The target is a Tctex-type dynein light chain from Pythiaceae.

Target sequence: MPHNTKDFDFPLLKSDVTQIVQETVLSTLEGNAYDHKKVNDWTTTVAASCVDDLQKLSMNFKYIVTCFVRQRKGAGLELHSSSYWDEKTDGACIVSWENPTMSVVVSVYGIAITSSS

Starting nanobody, numbered sequentially along the chain: QVQLVESGGGLVQPGGSLRLSCAASGSDISDLYVGWYRQAPGEQRESVASMGPRKLTYYADSVKGRFTISRDNAKNTVALQMNSLKPEDTAVYYCHAIELGPDTLEYYWGQGTQVTVSS

This is the structural model for those sequences.
């Protein structure tokens, strides 16, 4: 019997995951200027809220969420990640947002929970 | 194209209440991130309250417990109930909507309504 791979295909969730991340970033950071004293709390809130909403979206994946916030001071940045996983079911969703004072990158990685005996 | 029109501003005494309303046209607000910003003279515009399509809400610390954002998807409106008003709440209040998209966000603003809190 064919298994319903849509339920275990993280790339198919990309639109929903992007919206969850965008809403969380906006609700936490929109209207704020970069503040070194608050940024640790902001990154913690964004990552934790995303994980909470993602598990409500689908329980078929393990999630890793990272939130990177950088003050916009003109310094360069290059981010890269590599993965060894199942490219048919696992994936990543990278969401960027910025305002005049800060730049934000949220990365969501979804690893399908495989059935095993 | 989304258009937003605010109403309900005015003059009120400290401790009083006011309800702002924002009528949207050109899009269904059930799909939008909506909210209220305010700007006092000489200050930057700040977010006051917002609500996403998945009902995530935000309130600025200065208004938490006093202000309540709500939406009526059937009437295509967003409201801000403001209780226990203080002189510090004096500002122009702007209705705000964000159309969420896969690559970019589209921002829409109303023209603003004045709220003045003075004794």
């Amino acid at each position: 019997m064919p298994h319903n791979t849509k339920d275990f295909d993280f790339p198919l969730l990309k639109s929903d995951v992007t919206q969850i991340v965008q809403e969380t970033v906006l609700s936490t950071l929109e209207g704020n200027a970069y503040d070194h004293k608050k940024v640790n709390d902001w990154t913690t809130t964004v990552a934790a809220s995303c994980v909470d909403d993602l598990q409500k979206l689908s329980m078929n994946f393990k999630y890793i969420v990272t939130c990177f916030v950088r003050q916009r001071k003109g310094a360069g940045l290059e981010l890269h990640s590599s993965s060894y996983w199942d490219e048919k079911t696992d994936g990543a969703c990278i969401v960027s947002w910025e305002n005049p004072t800060m730049s934000v990158v949220v990365s969501v990685y979804g690893i399908a929970i495989t059935s095993s005996s | 194209q989304v258009q937003l029109v605010e109403s309900g501003g005015g003059l009120v005494q400290p401790g009083g209440s006011l309800r702002l309303s924002c009528a949207a046209s050109g899009s269904d607000i059930s799909d939008l991130y909506v909210g209220w910003y305010r700007q006092a003279p000489g200050e930057q515009r700040e977010s006051v309250a917002s609500m996403g399509p998945r009902k995530l809400t935000y309130y600025a610390d200065s208004v938490k417990g006093r202000f309540t954002i709500s939406r009526d998807n059937a009437k295509n409106t967003v409201a801000l109930q403001m209780n226990s008003l203080k002189p510090e709440d004096t500002a122009v209040y702007y209705c705000h909507a964000i159309e969420l998209g896969p690559d970019t966000l589209e921002y829409y603003w109303g023209q603003g309504t004045q709220v003045t809190v003075s004794s």

All structures and binding outcomes here are computed predictions, not measurements.

## Aspartate in CDR3

Following I98->D, predicted binding falls sharply. The binder's I98 rests against target L26, while the variant has no reliable pose. A charged carboxylate is probably a poor neighbour for that hydrophobic side chain.

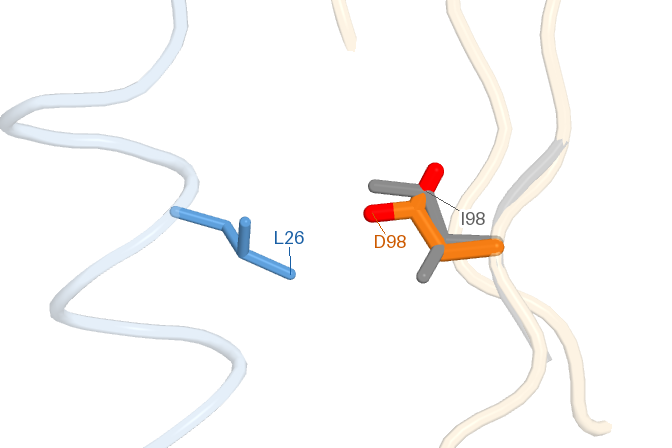
I98->D overlaid on the parent's pose near target L26, with the old side chain gray, the new one orange and target residues blue. In every panel, a dashed line is a polar contact in that particular model; a bond that most other predictions lack is treated as absent in the text.

## Two aromatics in CDR2

Carrying G52->Y/L56->F, the binder is predicted to interact far more weakly than the parent. G52 only grazes target E23, and L56 packs against it. The variant cannot be placed confidently, perhaps because one or both rings crowd the target helix.

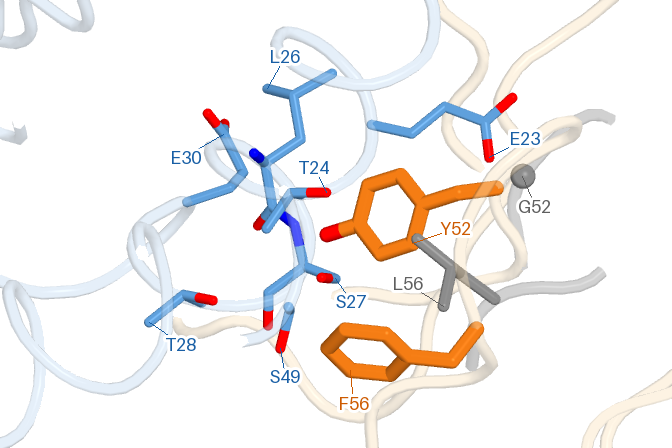
G52->Y/L56->F overlaid on the parent's pose near target E23, T24 and S27.

## Branching in CDR3

For L100->I/L105->V, predicted affinity is lower than the parent's. L100 lies against target Q19, and L105 against target Q22 and L26. Both replacements remain hydrophobic but branch closer to the backbone. With no dependable pose, poorer shape matching is only a guess.

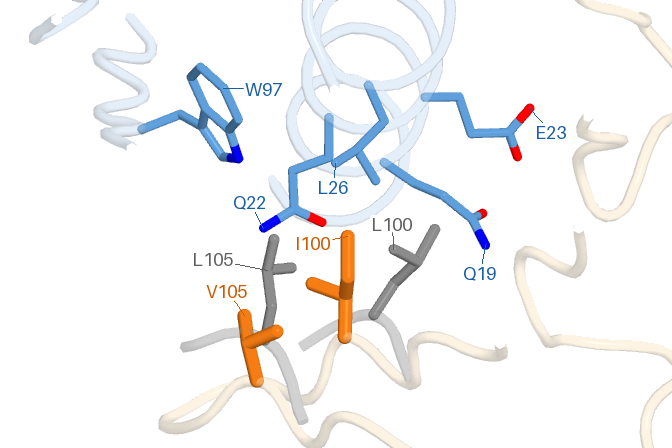
L100->I/L105->V overlaid on the parent's pose near target Q19, Q22 and L26.

## The hydroxyl at 58

The binder bearing Y58->F is expected to engage the target about as tightly as the parent, which stays unchanged. Either ring packs on target S27, so the hydroxyl seems dispensable in this pose.

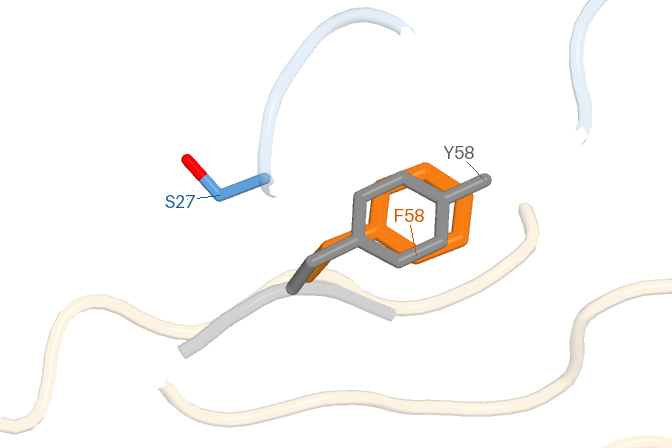
Y58->F beside target S27.

## Valine at 98

After I98->V, predicted binding improves greatly, and this variant becomes the parent. Valine keeps the contact with target L26 despite having one carbon fewer. Elsewhere, binder P53 gains packing on target Q19, and binder H96 packs and hydrogen-bonds with target E30. The smaller hydrophobic group may let its neighbours settle closer to the target.

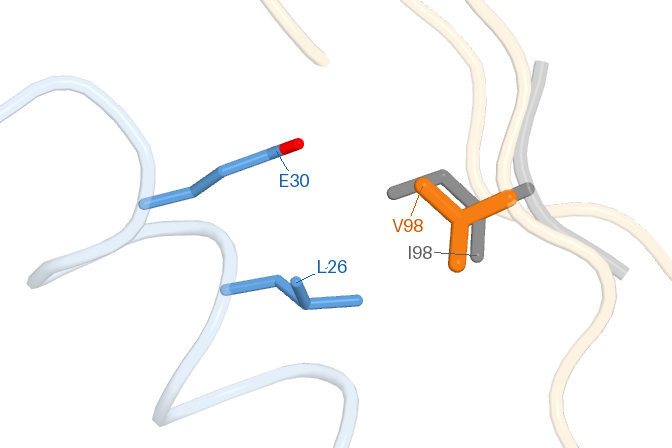
I98->V with target L26 and E30.

## Isoleucine at 57

With T57->I in CDR2, the modelled interaction is much weaker than the parent's. Neither residue touches the target consistently, so the contacts do not explain the loss.

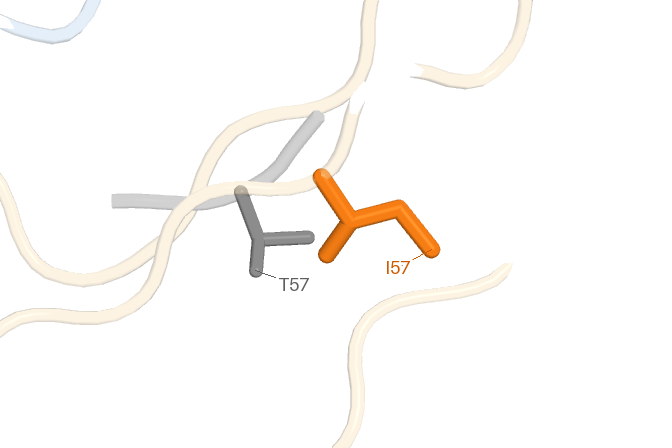
T57->I, with no target residue close enough to draw.

## Asparagine at 52

Variant G52->N has far lower predicted affinity and no trustworthy pose. The parent's glycine only brushes target E23. Both variants that add a side chain here fare badly, suggesting that the loop needs glycine's small size or backbone freedom.

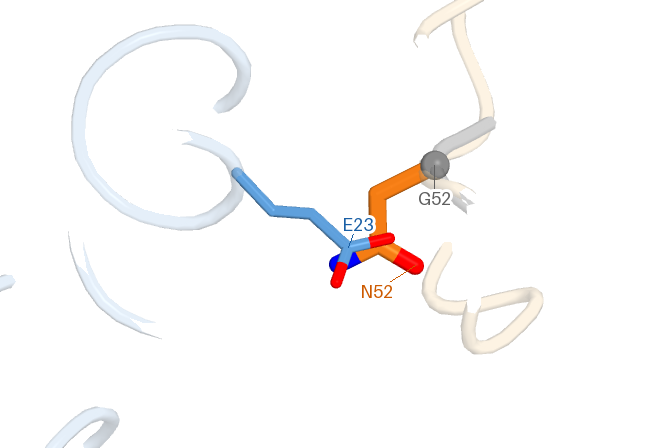
G52->N overlaid on the parent's pose beside target E23.

## A ring at 101

The G101->F binder is predicted to hold the target about as well as the parent, and is not kept. Both residues hydrogen-bond to target Q22 through their backbone, which needs no particular side chain. The ring adds no steady contact.

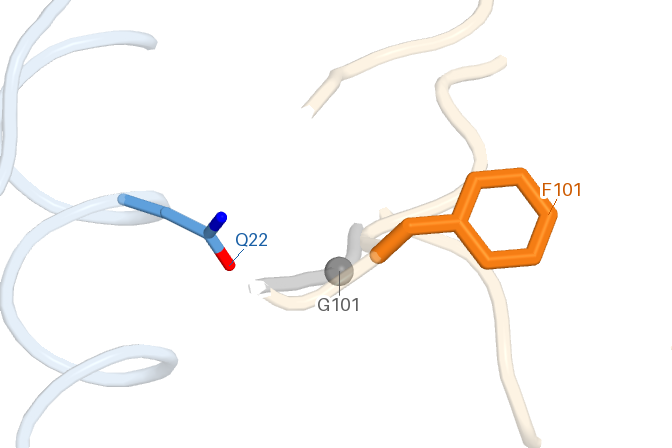
G101->F beside target Q22.

## Both ends of CDR3

Following H96->Y/L105->A, computed binding drops steeply, leaving no convincing pose. In the parent, H96 hydrogen-bonds and packs with target E30, while L105 covers target Q22 and L26. Tyrosine may be too large for the first site, or alanine too short for the second.

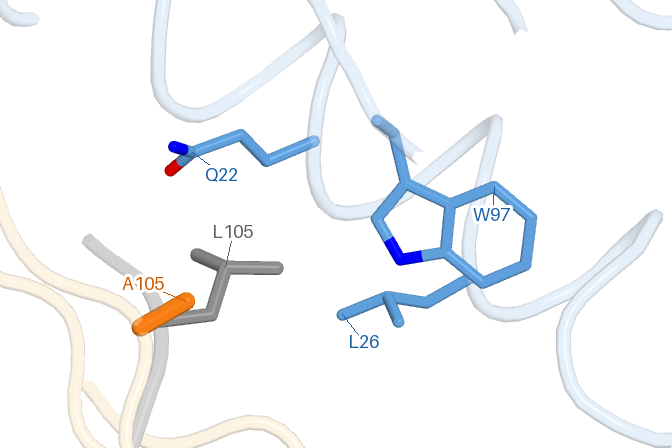
L105->A overlaid on the parent's pose near target Q22, L26 and W97.

## Leucines in CDR1 and CDR2

Carrying Y33->L/P53->L, the binder forms a far weaker predicted interaction, with its placement uncertain. Y33 spans target E23, L26 and S27 and hydrogen-bonds to the S27 backbone, while P53 sits against target Q19 and E23. The pair gives up both a broad aromatic surface and proline's restraint on the loop.

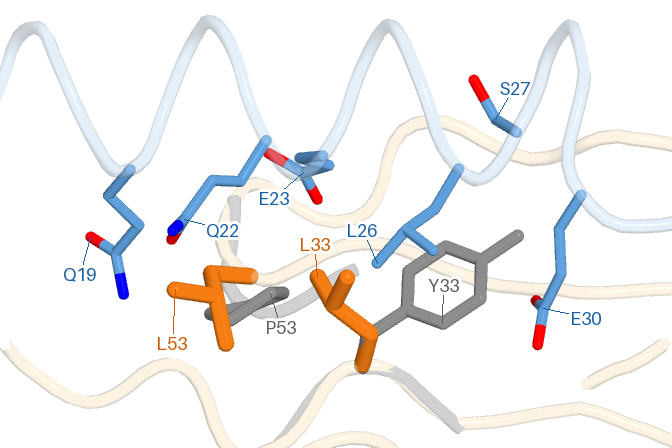
Y33->L/P53->L overlaid on the parent's pose near target Q19, E23, L26 and S27.

## Leucine at 33 alone

For Y33->L, predicted affinity is similar to the parent's, and the substitution is not retained. Of tyrosine's contacts, leucine keeps only target L26. Binder P53 also loses target Q19, and binder H96 loses target E30.

New contacts appear to compensate: binder R54 forms a salt bridge with target E23, binder L100 packs on that glutamate, and binder Y58 reaches target G31. This implicates P53->L, alone or in combination, in the previous loss.

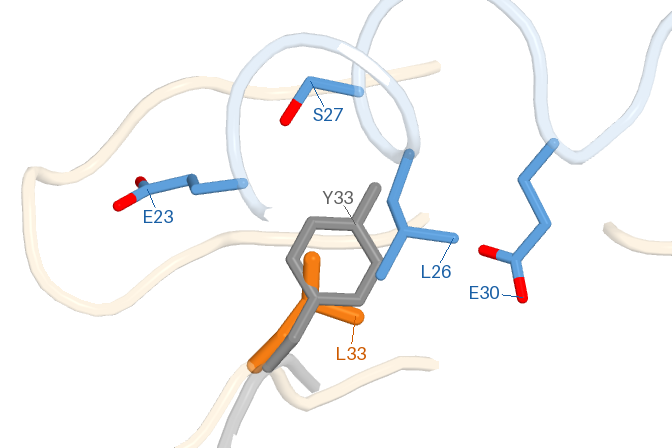
Y33->L with target E23, L26, S27 and E30.

## Moving a glycine in CDR3

The binder bearing V98->G/G101->Y is expected to engage the target much less tightly, and has no secure pose. V98 packs on target L26, and the G101 backbone bonds to target Q22. Since phenylalanine is tolerated at 101, losing valine's hydrophobic contact is the likelier cause, though it is not tested alone.

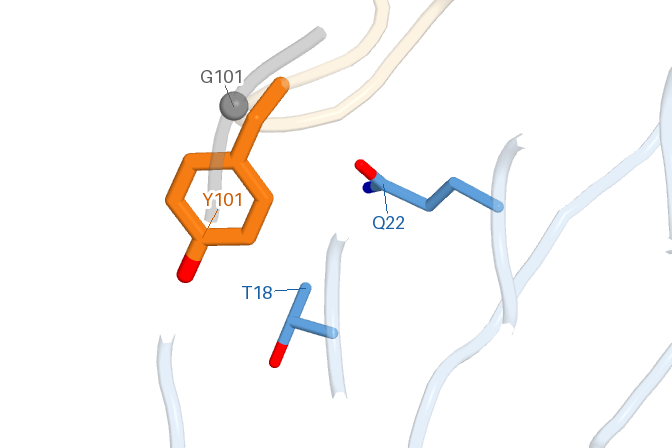
G101->Y near target T18 and Q22.

## Small residues at 33 and 101

After Y33->T/G101->A, predicted binding is greatly reduced, and the pose is unresolved. Alanine could in principle keep glycine's backbone bond to target Q22, whereas threonine is too short to cover target E23, L26 and S27 as tyrosine does. That makes position 33 the more plausible, though unproven, culprit.

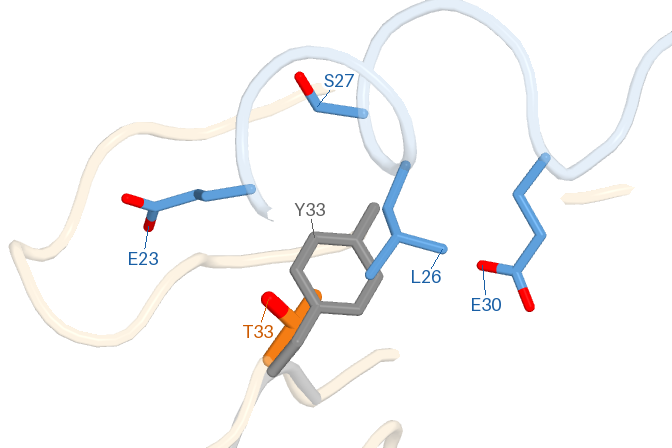
Y33->T overlaid on the parent's pose near target E23, L26 and S27.

## Polar residues in CDR2

With P53->T/L56->H, the modelled interaction is stronger, and both substitutions enter the parent. Where proline packed on target Q19 and E23, threonine hydrogen-bonds to E23 through its backbone and side chain. L56 had been resting on target D53, but histidine makes no steady contact. Binder L100 also gains packing on target E23.

Hydrogen-bond donors should suit this acidic patch, but this variant cannot show which substitution helps.

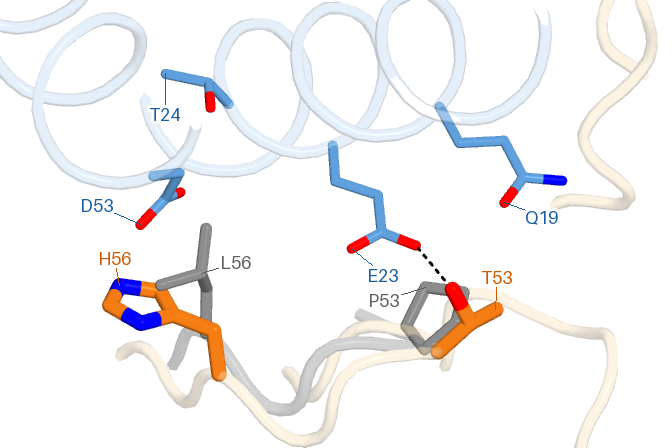
P53->T/L56->H with target Q19, E23, T24 and D53.

## Amides at 54 and 105

Variant R54->Q/L105->N has much lower predicted affinity and no well-defined pose. In the parent, R54 forms a salt bridge with target D16 and lies against target I20, while L105 packs on target Q22 and L26. Losing the positive charge, the hydrophobic cover or both could account for this.

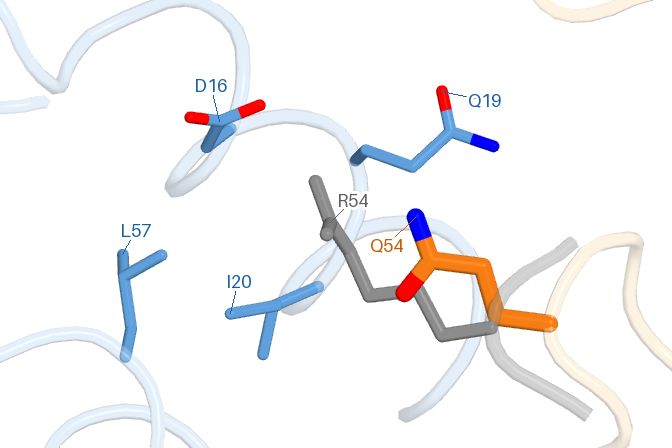
R54->Q near target D16, Q19 and I20.

## Alanine at 50

The S50->A binder is predicted to bind about as tightly as the parent, so serine stays. It makes only glancing contact with target S27, and alanine makes no steady contact, so little seems to be at stake.

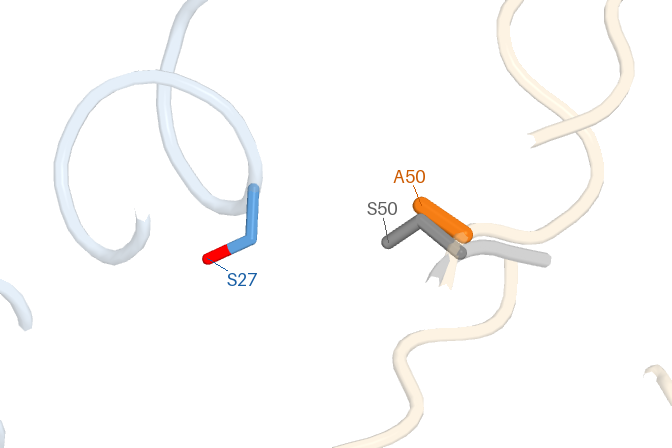
S50->A beside target S27.

## Leucine at 33 with T53 and H56

Following Y33->L on this parent, predicted binding falls markedly. Leucine retains packing on target E23 but loses L26, S27 and the backbone hydrogen bond. Binder S50 gains a hydrogen bond to target S27, while binder R54 loses its salt bridge to target D16.

The same substitution was neutral before CDR2 changed. Tolerance of leucine apparently depends on how well the surrounding contacts can compensate.

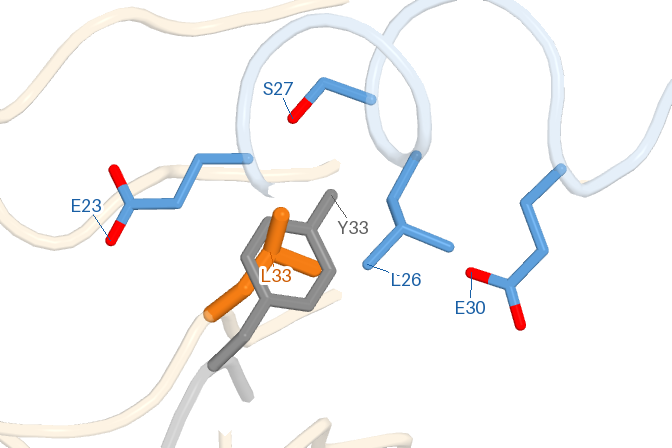
Y33->L among target E23, L26, S27 and E30.

## Proline at 53

Carrying T53->P, the binder forms a stronger predicted interaction and becomes the parent. Threonine's hydrogen bonds to target E23 give way to proline packing. Binder R54 trades its salt bridge to target D16 for packing on target E23 and D53 and a backbone bond to E23. Binder H96 loses target E30.

Proline may hold the loop in a shape that presents its backbone to the glutamate. The reversal also isolates L56->H as a predicted gain, since nothing else separates this design from the I98->V parent.

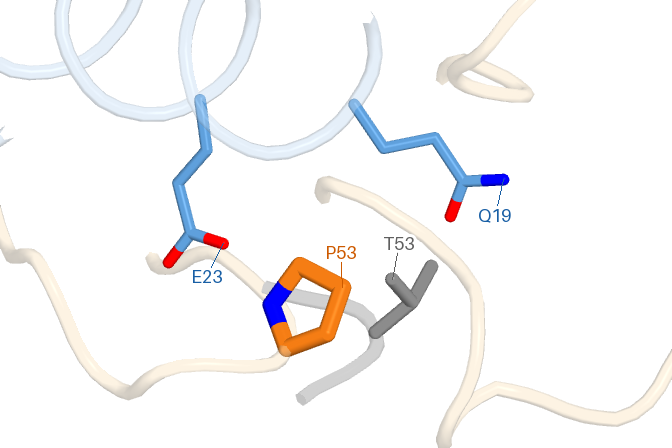
T53->P with target Q19 and E23.

## Valine at 53 and phenylalanine at 58

For P53->V/Y58->F, predicted affinity is far lower. Valine replaces proline's packing on target E23 with a backbone bond to it and packing on target Q19. Phenylalanine keeps target S27 but loses the packing and hydrogen bond that tyrosine now makes with target G31.

Binder K55 and H56 lose their backbone bonds to target E23, and binder R54 leaves target D53. Gains by binder H96, V98 and Y107, with target E30, L26 and W97 respectively, do not make up for this. Either substitution could be responsible, since the once dispensable hydroxyl has a partner in this parent.

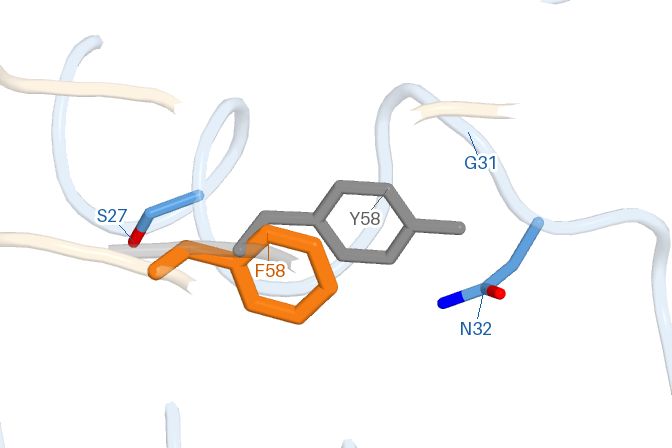
Y58->F with target S27, G31 and N32.

## What this target wants

The best design overall carries I98->V/L56->H. It has a confidently modelled interface and far stronger predicted binding than the start.

Final sequence: QVQLVESGGGLVQPGGSLRLSCAASGSDISDLYVGWYRQAPGEQRESVASMGPRKHTYYADSVKGRFTISRDNAKNTVALQMNSLKPEDTAVYYCHAVELGPDTLEYYWGQGTQVTVSS

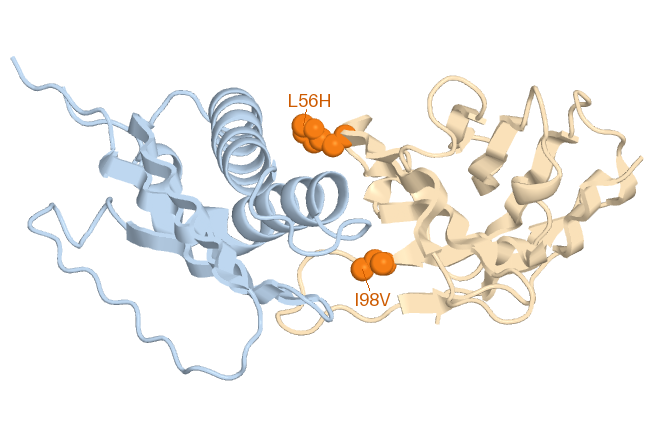
The final complex, with the target pale blue, the binder pale orange and side chains that differ from the start as orange spheres.

The predictions favor a CDR2 shaped around target E23, with glycine at 52, proline at 53, and the backbones of R54, K55 and H56 bonding to the glutamate. Histidine at 56 also packs on target T24 and hydrogen-bonds to target D53, while R54 lies against target I20.

Around target L26, they favor closely fitted hydrophobic groups: tyrosine at 33, leucine at 105 and valine at 98, although V98 makes no steady contact in the final model. Binder L100 covers target Q19 and E23, and the backbone at 101 and 102 bonds to target Q22. Polar contacts complete the interface, with binder Y37 and Y107 bonding to target E30, binder Y58 to target G31, and binder D61 pairing with target K38.

The predictions argue against aspartate at 98, added bulk at 52 and isoleucine at 57. Variants replacing L105, or putting leucine or valine at 53, also fare poorly, though only tested in pairs. Keeping both Y33 and Y58 looks safest, because a substitution tolerated in one parent may be costly in the next.